Engineer: How does an antibody grip a surface where hydrophobic and aromatic side chains lie among acidic residues and exposed loop backbone? That is the problem at this site on a DUF3244 domain-containing protein from Bacteroides.

Target: MKTTFLLSLLFALFSLNICAEQMVFVKQINLKKSLKGKGQQQPGTRSLEPLDVFAYFNPDAAALSINLDCVYTDVTVSVKSILTGETIQSELYFTPTDIFVNMSGVENGKYLLEISFGETLLSGEFSIE

Starting Fv: VH: QVQLQESGPGLVKPSETLSLTCTVSGFIVSLRMWHWVRQAPGKGLEWLGVITYGGTTTYNTPFTSRLTISVDTSKNQFSLKLSSVTAADTAVYYCARNYQKALGHWGQGTLVTVSS VL: EIVLTQSPDFQSVTPKEKVTITCRASQSVLIFLHWYQQKPDQSPKLLIKHIKTLESGIPSRFSGSGSGTDFTLTINSLEAEDAATYYCQQSNSYPWTFGQGTKLEIK

Computed backbone of the complex, before any changes:
């Protein structure tokens, strides 16, 4: 075993790990579907069905982004503090394709994103760090 | 179960308008967002534009003056018109469905040749 | 406009080998980097969306990685059926753009 070759391999692996730690600029929010009034998610019945809604948090922009693949006439987006239960923001959108929610000035912590339309409630946790 | 199918003339004369239709089954066209992409023979993929379910369109920069994308809800179709064509517009044209900001379902493609 | 540059343009590979294709963006595309496979005389097929999410029905030998501007498609243990042209694509900003493609052939 050549010591120089082993050290070069270990350096390359270490460099990849550092790059991987710096590679996540946004965090996808794992949205879970539930029915209003029940408040329960049903992952076993819906685990293979793709969602028409995609959400992520961009720390650099201090913003949530929500993309909708299908039309919904009334979409309510709410952000709640998990620690306090306080509603930080809540807004209604009409037939949106892309929703941008400004989170500038919001304290670090854990939050619940809720997206409501018709009988559907989508929710997912995210952190501001 | 979901199918997209391009149709239209395979031959178009220079300076005329290229007109294609994408027929969709498995989705209601007016409730989703749709793209057109083309590929010149032996070349790569080129995004042409998108239409949203609100009717808003966005076109690739070279095509903003020549391209029209539209929806016909009664036929569950969407269409492409490209005016003032030249030989450079010879390509296979694909329709595709918007899926979480990627292109998840594609038509089989149709070759359009621009020739005198 | 965001330019995507793939490397290599062409690669001839032996079955069972590991294949790596890179895609470099001229500016950040966040997570909106996707990979497509196109076999001769066929439509492109979405393999991976959002850097690393495998589409349903895509074999686990395919994987994606990267961030921001530098992205990699990896095929572990190449199969003969993987001979195709591979494209990266960004959807972070309009216009949406594709890389120039990478053609893989079997030796």
């Amino acid at each position: 075993m050549k010591t120089t070759f082993l050290l070069s391999l270990l350096f390359a692996l270490f460099s990849l790990n550092i790059c991987a730690e710096q590679m996540v600029f946004v965090k996808q929010i794992n949205l879970k579907k539930s029915l209003k009034g029940k408040g329960q998610q049903q992952p076993g019945t819906r685990s293979l069905e793709p969602l028409d809604v995609f959400a992520y948090f961009n720390p650099d922009a201090a913003a949530l982004s929500i993309n909708l693949d299908c039309v919904y006439t009334d979409v309510t987006v709410s952000v709640k503090s998990i620690l306090t239960g306080e509603t930080i923001q809540s807004e209604l959108y009409f037939t949106p394709t892309d929703i941008f929610v400004n989170m500038s000035g919001v304290e670090n912590g854990k939050y619940l994103l809720e997206i409501s339309f018709g009988e559907t409630l989508l929710s997912g946790e995210f952190s501001i760090e | 179960q979901v199918q997209l199918q391009e149709s239209g003339p395979g031959l178009v004369k220079p300076s005329e308008t290229l007109s294609l239709t994408c027929t969709v089954s498995g989705f209601i066209v007016s409730l989703r967002m749709w793209h057109w992409v083309r590929q010149a023979p032996g070349k790569g993929l080129e995004w042409l534009g998108v239409i949203t379910y609100g009717g808003t369109t966005t076109y690739n920069t070279p095509f903003t003056s020549r391209l029209t994308i539209s929806v016909d809800t009664s036929k569950n179709q969407f269409s492409l018109k490209l005016s003032s064509v030249t030989a450079a517009d010879t390509a296979v044209y694909y329709c595709a469905r918007n899926y979480q900001k990627a292109l998840g379902h594609w038509g089989q493609g149709t070759l359009v040749t621009v020739s005198s | 406009e965001i330019v995507l540059t793939q490397s290599p343009d062409f690669q001839s590979v032996t079955p069972k080998e590991k294949v790596t294709i890179t895609c470099r963006a001229s500016q950040s595309v966040l997570i909106f980097l996707h990979w497509y496979q196109q076999k001769p005389d066929q439509s492109p097929k979405l393999l991976i969306k959002h850097i690393k999410t495998l589409e349903s029905g895509i074999p686990s030998r395919f994987s994606g990685s990267g961030s921001g501007t530098d992205f990699t498609l990896t095929i572990n243990s190449l199969e003969a059926e993987d001979a195709a042209t591979y494209y990266c694509q960004q959807s972070n900003s309009y216009p949406w753009t594709f890389g120039q493609g990478t053609k893989l052939e079997i030796k």

Analyst: The structures and binding effects, however plausible, are computed rather than measured. Numbering is sequential along each chain, not by an antibody scheme. Each variant is compared with the reference, the best design so far.

Engineer: VH Y53, in CDR-H2, lies against target C70, V71, P96 and T97, hydrogen bonding to the C70 and P96 backbone. Can VH Y53->N be regarded as beneficial?

Analyst: No, it is predicted to be detrimental. The variant has no reliable pose, so I can only infer that a small amide cannot replace the ring's broad surface.

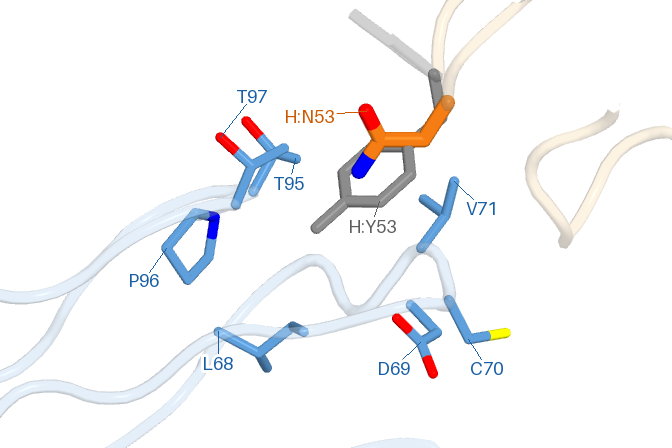
VH Y53->N near target C70, V71 and P96, with the old side chain gray, the new one orange and target residues blue. Dashes in these pictures mark polar contacts in a single prediction; the text follows the consensus of the predictions, so the two can differ.

Engineer: VH R32 forms a salt bridge with target D52 and touches C70, while VH K101 meets target N67. Is VH R32->K with VH K101->P a stronger or weaker candidate?

Analyst: Much weaker, by prediction. Its placement is uncertain. Lysine may fit less well than arginine, or proline may distort CDR-H3, but the effects cannot be separated.

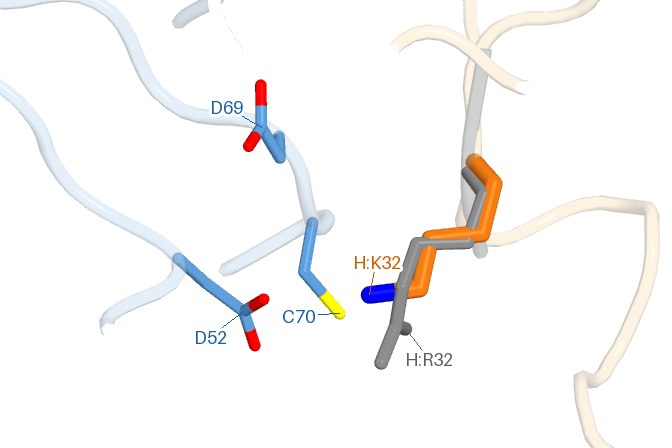
VH R32->K, laid onto the reference pose, near target D52, D69 and C70.

Engineer: I need a binder at least as good as the reference. Does VH Y53->F, removing the hydroxyl beside the target backbone, clear that bar?

Analyst: Yes, it is predicted to match the reference, which stays. Phenylalanine contacts target D69, C70, V71 and T97 without hydrogen bonds, suggesting that the ring matters more than the hydroxyl.

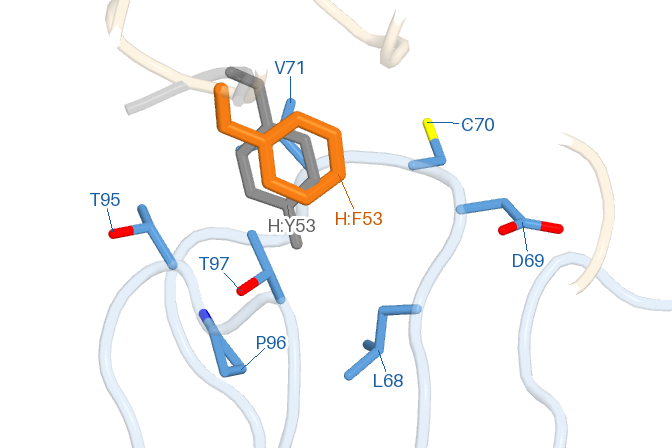
VH Y53->F near target D69, C70, V71 and T97.

Engineer: VL F32, in CDR-L1, rests against the target's strand residues F54 and Y56. Quick check on VL F32->L: gain, loss or wash?

Analyst: A large predicted gain, and this becomes the reference. Leucine keeps both partners, while VL I31 reaches target Q28 and VH K101 forms a salt bridge with target D98. The smaller side chain may let both chains settle more snugly.

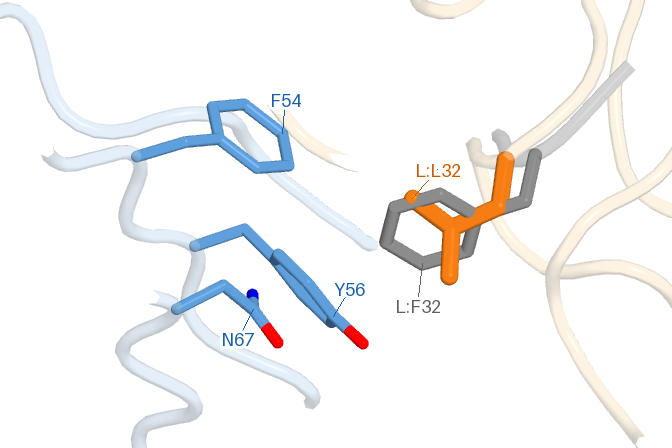
VL F32->L beside target F54, Y56 and N67.

Engineer: VH Y53 still bonds to the backbone of target P96, and VH R97 in CDR-H3 only grazes target D69. Would you expect VH Y53->F with VH R97->Y to help?

Analyst: No, modelled engagement seems unaffected, so neither is kept. Phenylalanine covers the same target residues, VH Y97 finds no lasting partner, and VL L32 loses target Y56. Again the hydroxyl looks dispensable.

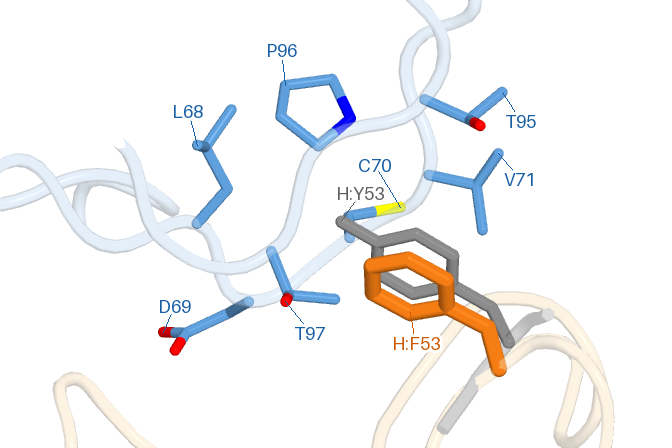
VH Y53->F near target C70, V71, P96 and T97.

Engineer: VH R32 pairs with target D52 and touches C70, whereas VH G54 has no stable contact. In your view, is VH R32->Y with VH G54->L a gain or a loss?

Analyst: A predicted gain, and both enter the reference. VH Y32 gives up the salt bridge but keeps target C70, VH L54 reaches target T97, and VH Y53 adds target D69. Extra packing may outweigh the lost charge pair, though neither replacement can be credited alone.

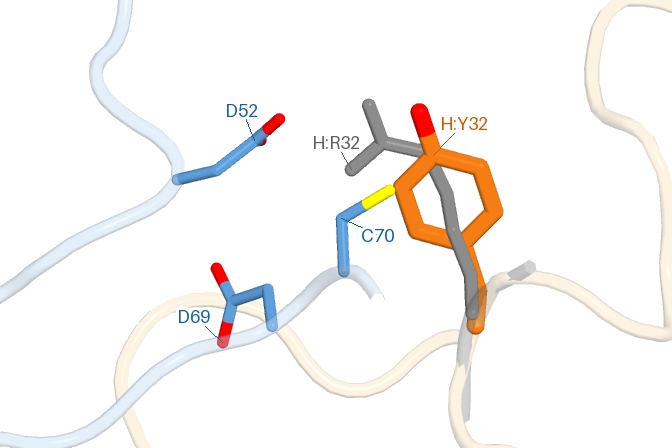
VH R32->Y near target D52, D69 and C70.

Engineer: VL L32 sits against target F54 and Y56. Can the reversal, VL L32->F, be considered beneficial in this setting?

Analyst: No, it is computed to be detrimental. Phenylalanine touches both, but VL L30 loses target Y56, and VL I31 loses target Q28 and Y56. The bulkier ring probably holds its neighbours away.

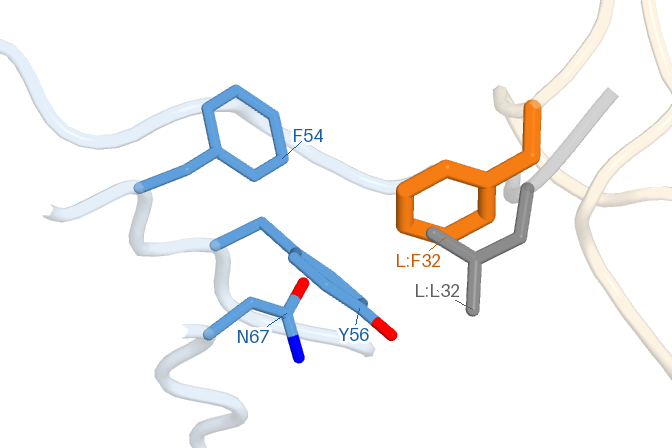
VL L32->F beside target F54, Y56 and N67.

Engineer: VH L31, in CDR-H1, leans on target V71, and their backbones share a hydrogen bond. Would VH L31->E be stronger or weaker?

Analyst: Stronger, the prediction suggests, and it becomes the reference. Glutamate keeps the same interactions, so the contacts do not explain the gain.

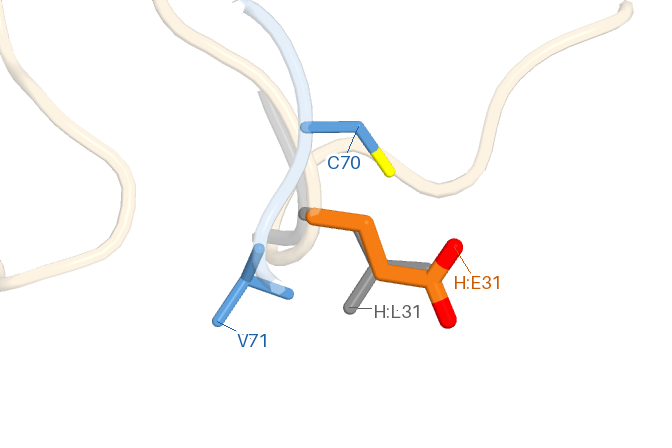
VH L31->E beside target C70 and V71.

Engineer: VH Y53 now spans target D69, C70, V71, P96 and T97, and VH L54 also touches that threonine. Does VH Y53->A with VH L54->V at least match the reference?

Analyst: No, its predicted binding falls far short. Alanine retains only target V71, and valine has no persistent contact. VH Y32 gains target D69, but VH E31 loses its packing with target V71 and VL L32 loses target Y56. Shortening both side chains probably leaves the target's loops poorly covered.

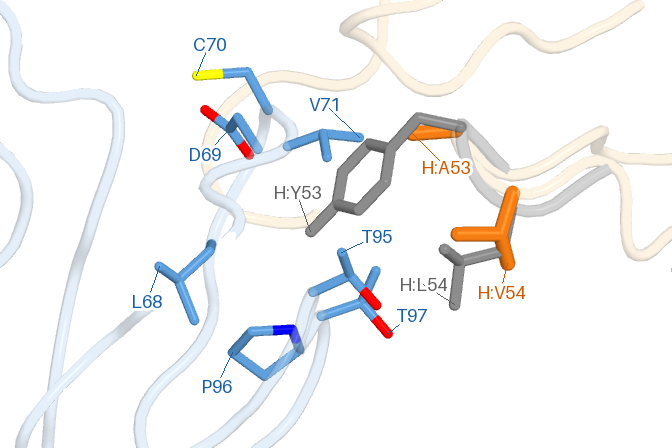
VH Y53->A and VH L54->V near target V71, P96 and T97.

Engineer: VH Y53->M puts a flexible hydrophobic chain where the ring bridges those loops. Gain, loss or wash?

Analyst: A large predicted loss. Methionine reaches target D69, C70, V71 and T97 but misses P96. Packing also disappears between VH E31 and target V71, and between VH L54 and target T97. Hydrophobicity alone seems insufficient without a flat, rigid ring.

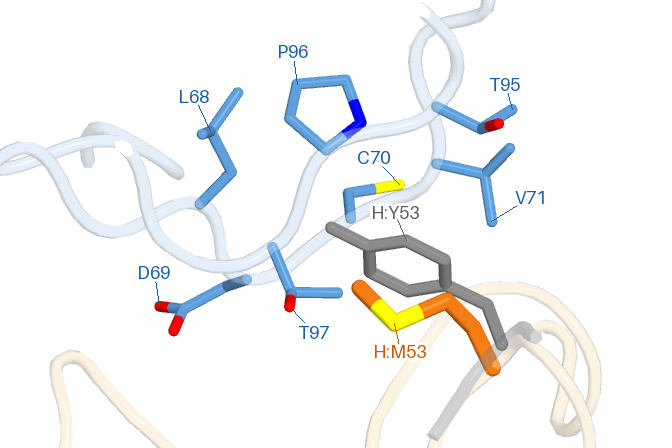
VH Y53->M near target C70, V71, P96 and T97.

Engineer: VH Q100 hydrogen bonds to the backbone of target L51 and V53, touches target F54, and bonds through its own backbone to target D69. Would VH Q100->E help, combined with VH Y53->G at the loop-bridging position?

Analyst: No, the pair is expected to hinder engagement greatly. Glycine merely brushes target V71. Glutamate keeps target F54 and D69 but loses the L51 and V53 bonds, plausibly because it lacks the amide's hydrogen bond donor. Other contacts rearrange, and each replacement's share of the loss is unknown.

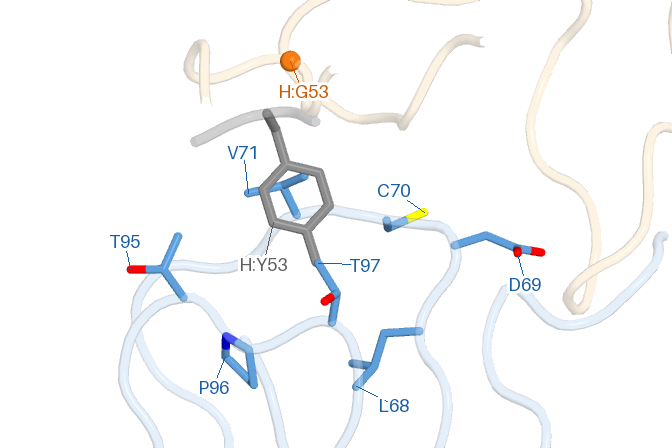
VH Y53->G near target C70, V71, P96 and T97.

Engineer: VH N98, in CDR-H3, hydrogen bonds to target D69. Do you see VH N98->R as a gain or a loss?

Analyst: Seemingly neither: a predicted wash, so asparagine stays. Despite the opposite charges, arginine only skims target D69. VH M33 now touches target T97 and VH K101 hydrogen bonds to target N67, which may compensate.

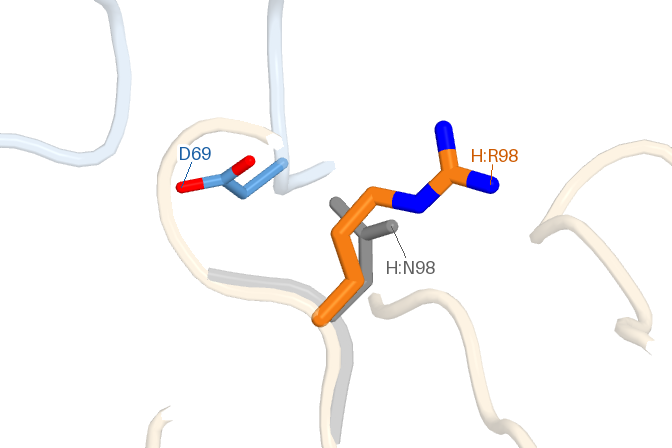
VH N98->R beside target D69.

Engineer: VH Y32 rests on target C70, and VL T53 in CDR-L2 just reaches target Q28. Can VH Y32->N with VL T53->I be regarded as beneficial?

Analyst: No, it is predicted to be detrimental. Asparagine only grazes target D69 and C70, and isoleucine remains marginal at target Q28. Although VH Y53 gains a bond to the backbone of target L68, reduced packing at VH position 32 may dominate. That replacement is not isolated, however.

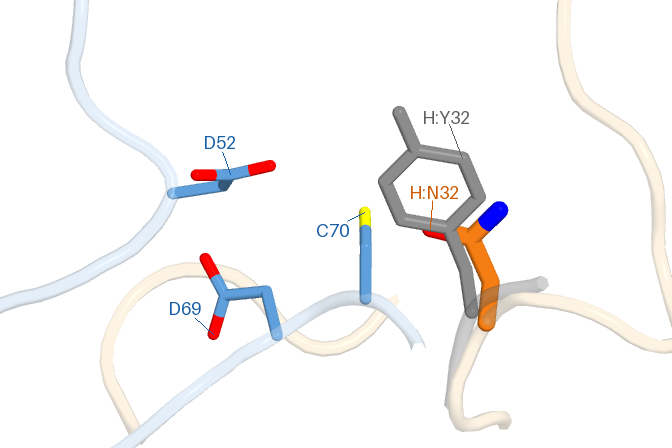
VH Y32->N near target D52, D69 and C70.

Engineer: VL L54, also in CDR-L2, makes no sustained target contact. Is VL L54->T a stronger or weaker candidate?

Analyst: Neither; predicted binding seems equivalent, and the reference stands. Threonine also stays clear of the target, which probably explains the indifference.

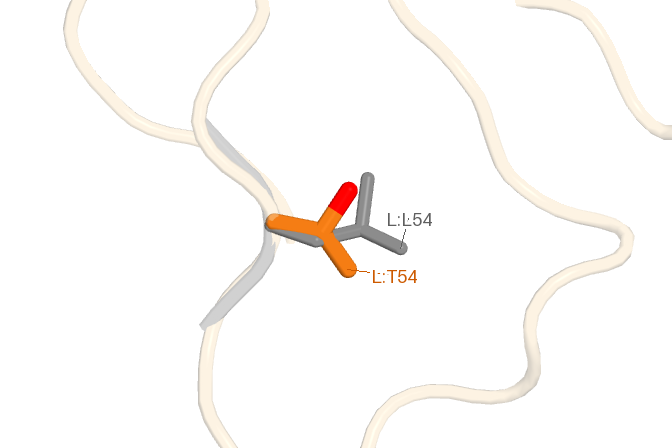
VL L54->T, with no target residue close enough to be drawn.

Engineer: Which design ranks best overall?

Analyst: The one carrying VL F32->L, VH R32->Y, VH G54->L and VH L31->E. Its predicted binding is far better than the start's, and its interface is modelled with confidence.

Final Fv: VH: QVQLQESGPGLVKPSETLSLTCTVSGFIVSEYMWHWVRQAPGKGLEWLGVITYLGTTTYNTPFTSRLTISVDTSKNQFSLKLSSVTAADTAVYYCARNYQKALGHWGQGTLVTVSS VL: EIVLTQSPDFQSVTPKEKVTITCRASQSVLILLHWYQQKPDQSPKLLIKHIKTLESGIPSRFSGSGSGTDFTLTINSLEAEDAATYYCQQSNSYPWTFGQGTKLEIK

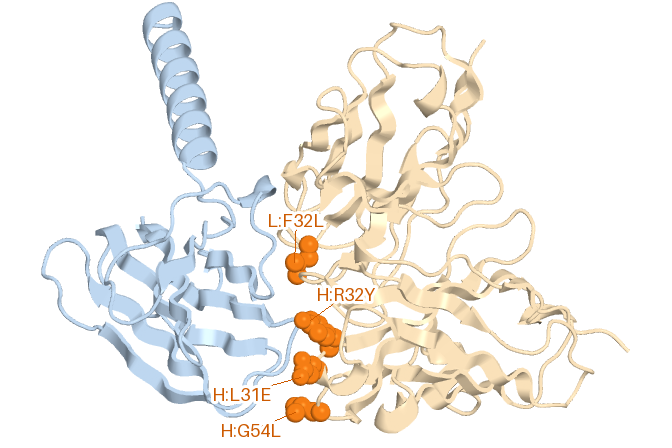
The final complex, with the target pale blue, the binder pale orange and side chains that differ from the start as orange spheres.

Engineer: What does this target want from a binder?

Analyst: The predictions favor an aromatic ring at VH 53, against the target loops around C70 and P96, and leucine over phenylalanine at VL 32, against target F54 and Y56. They also favor glutamate over leucine at VH 31, and VH Y32 with VH L54 as a pair. In the model, CDR-H3 supplies polar anchors: VH Q100 to the target backbone and VH K101 to target D98.

They argue against small or flexible side chains at VH 53 and extra bulk at VL 32. Lysine or asparagine at VH 32, glutamate at VH 100 and proline at VH 101 also deserve caution, though each appears only alongside another replacement.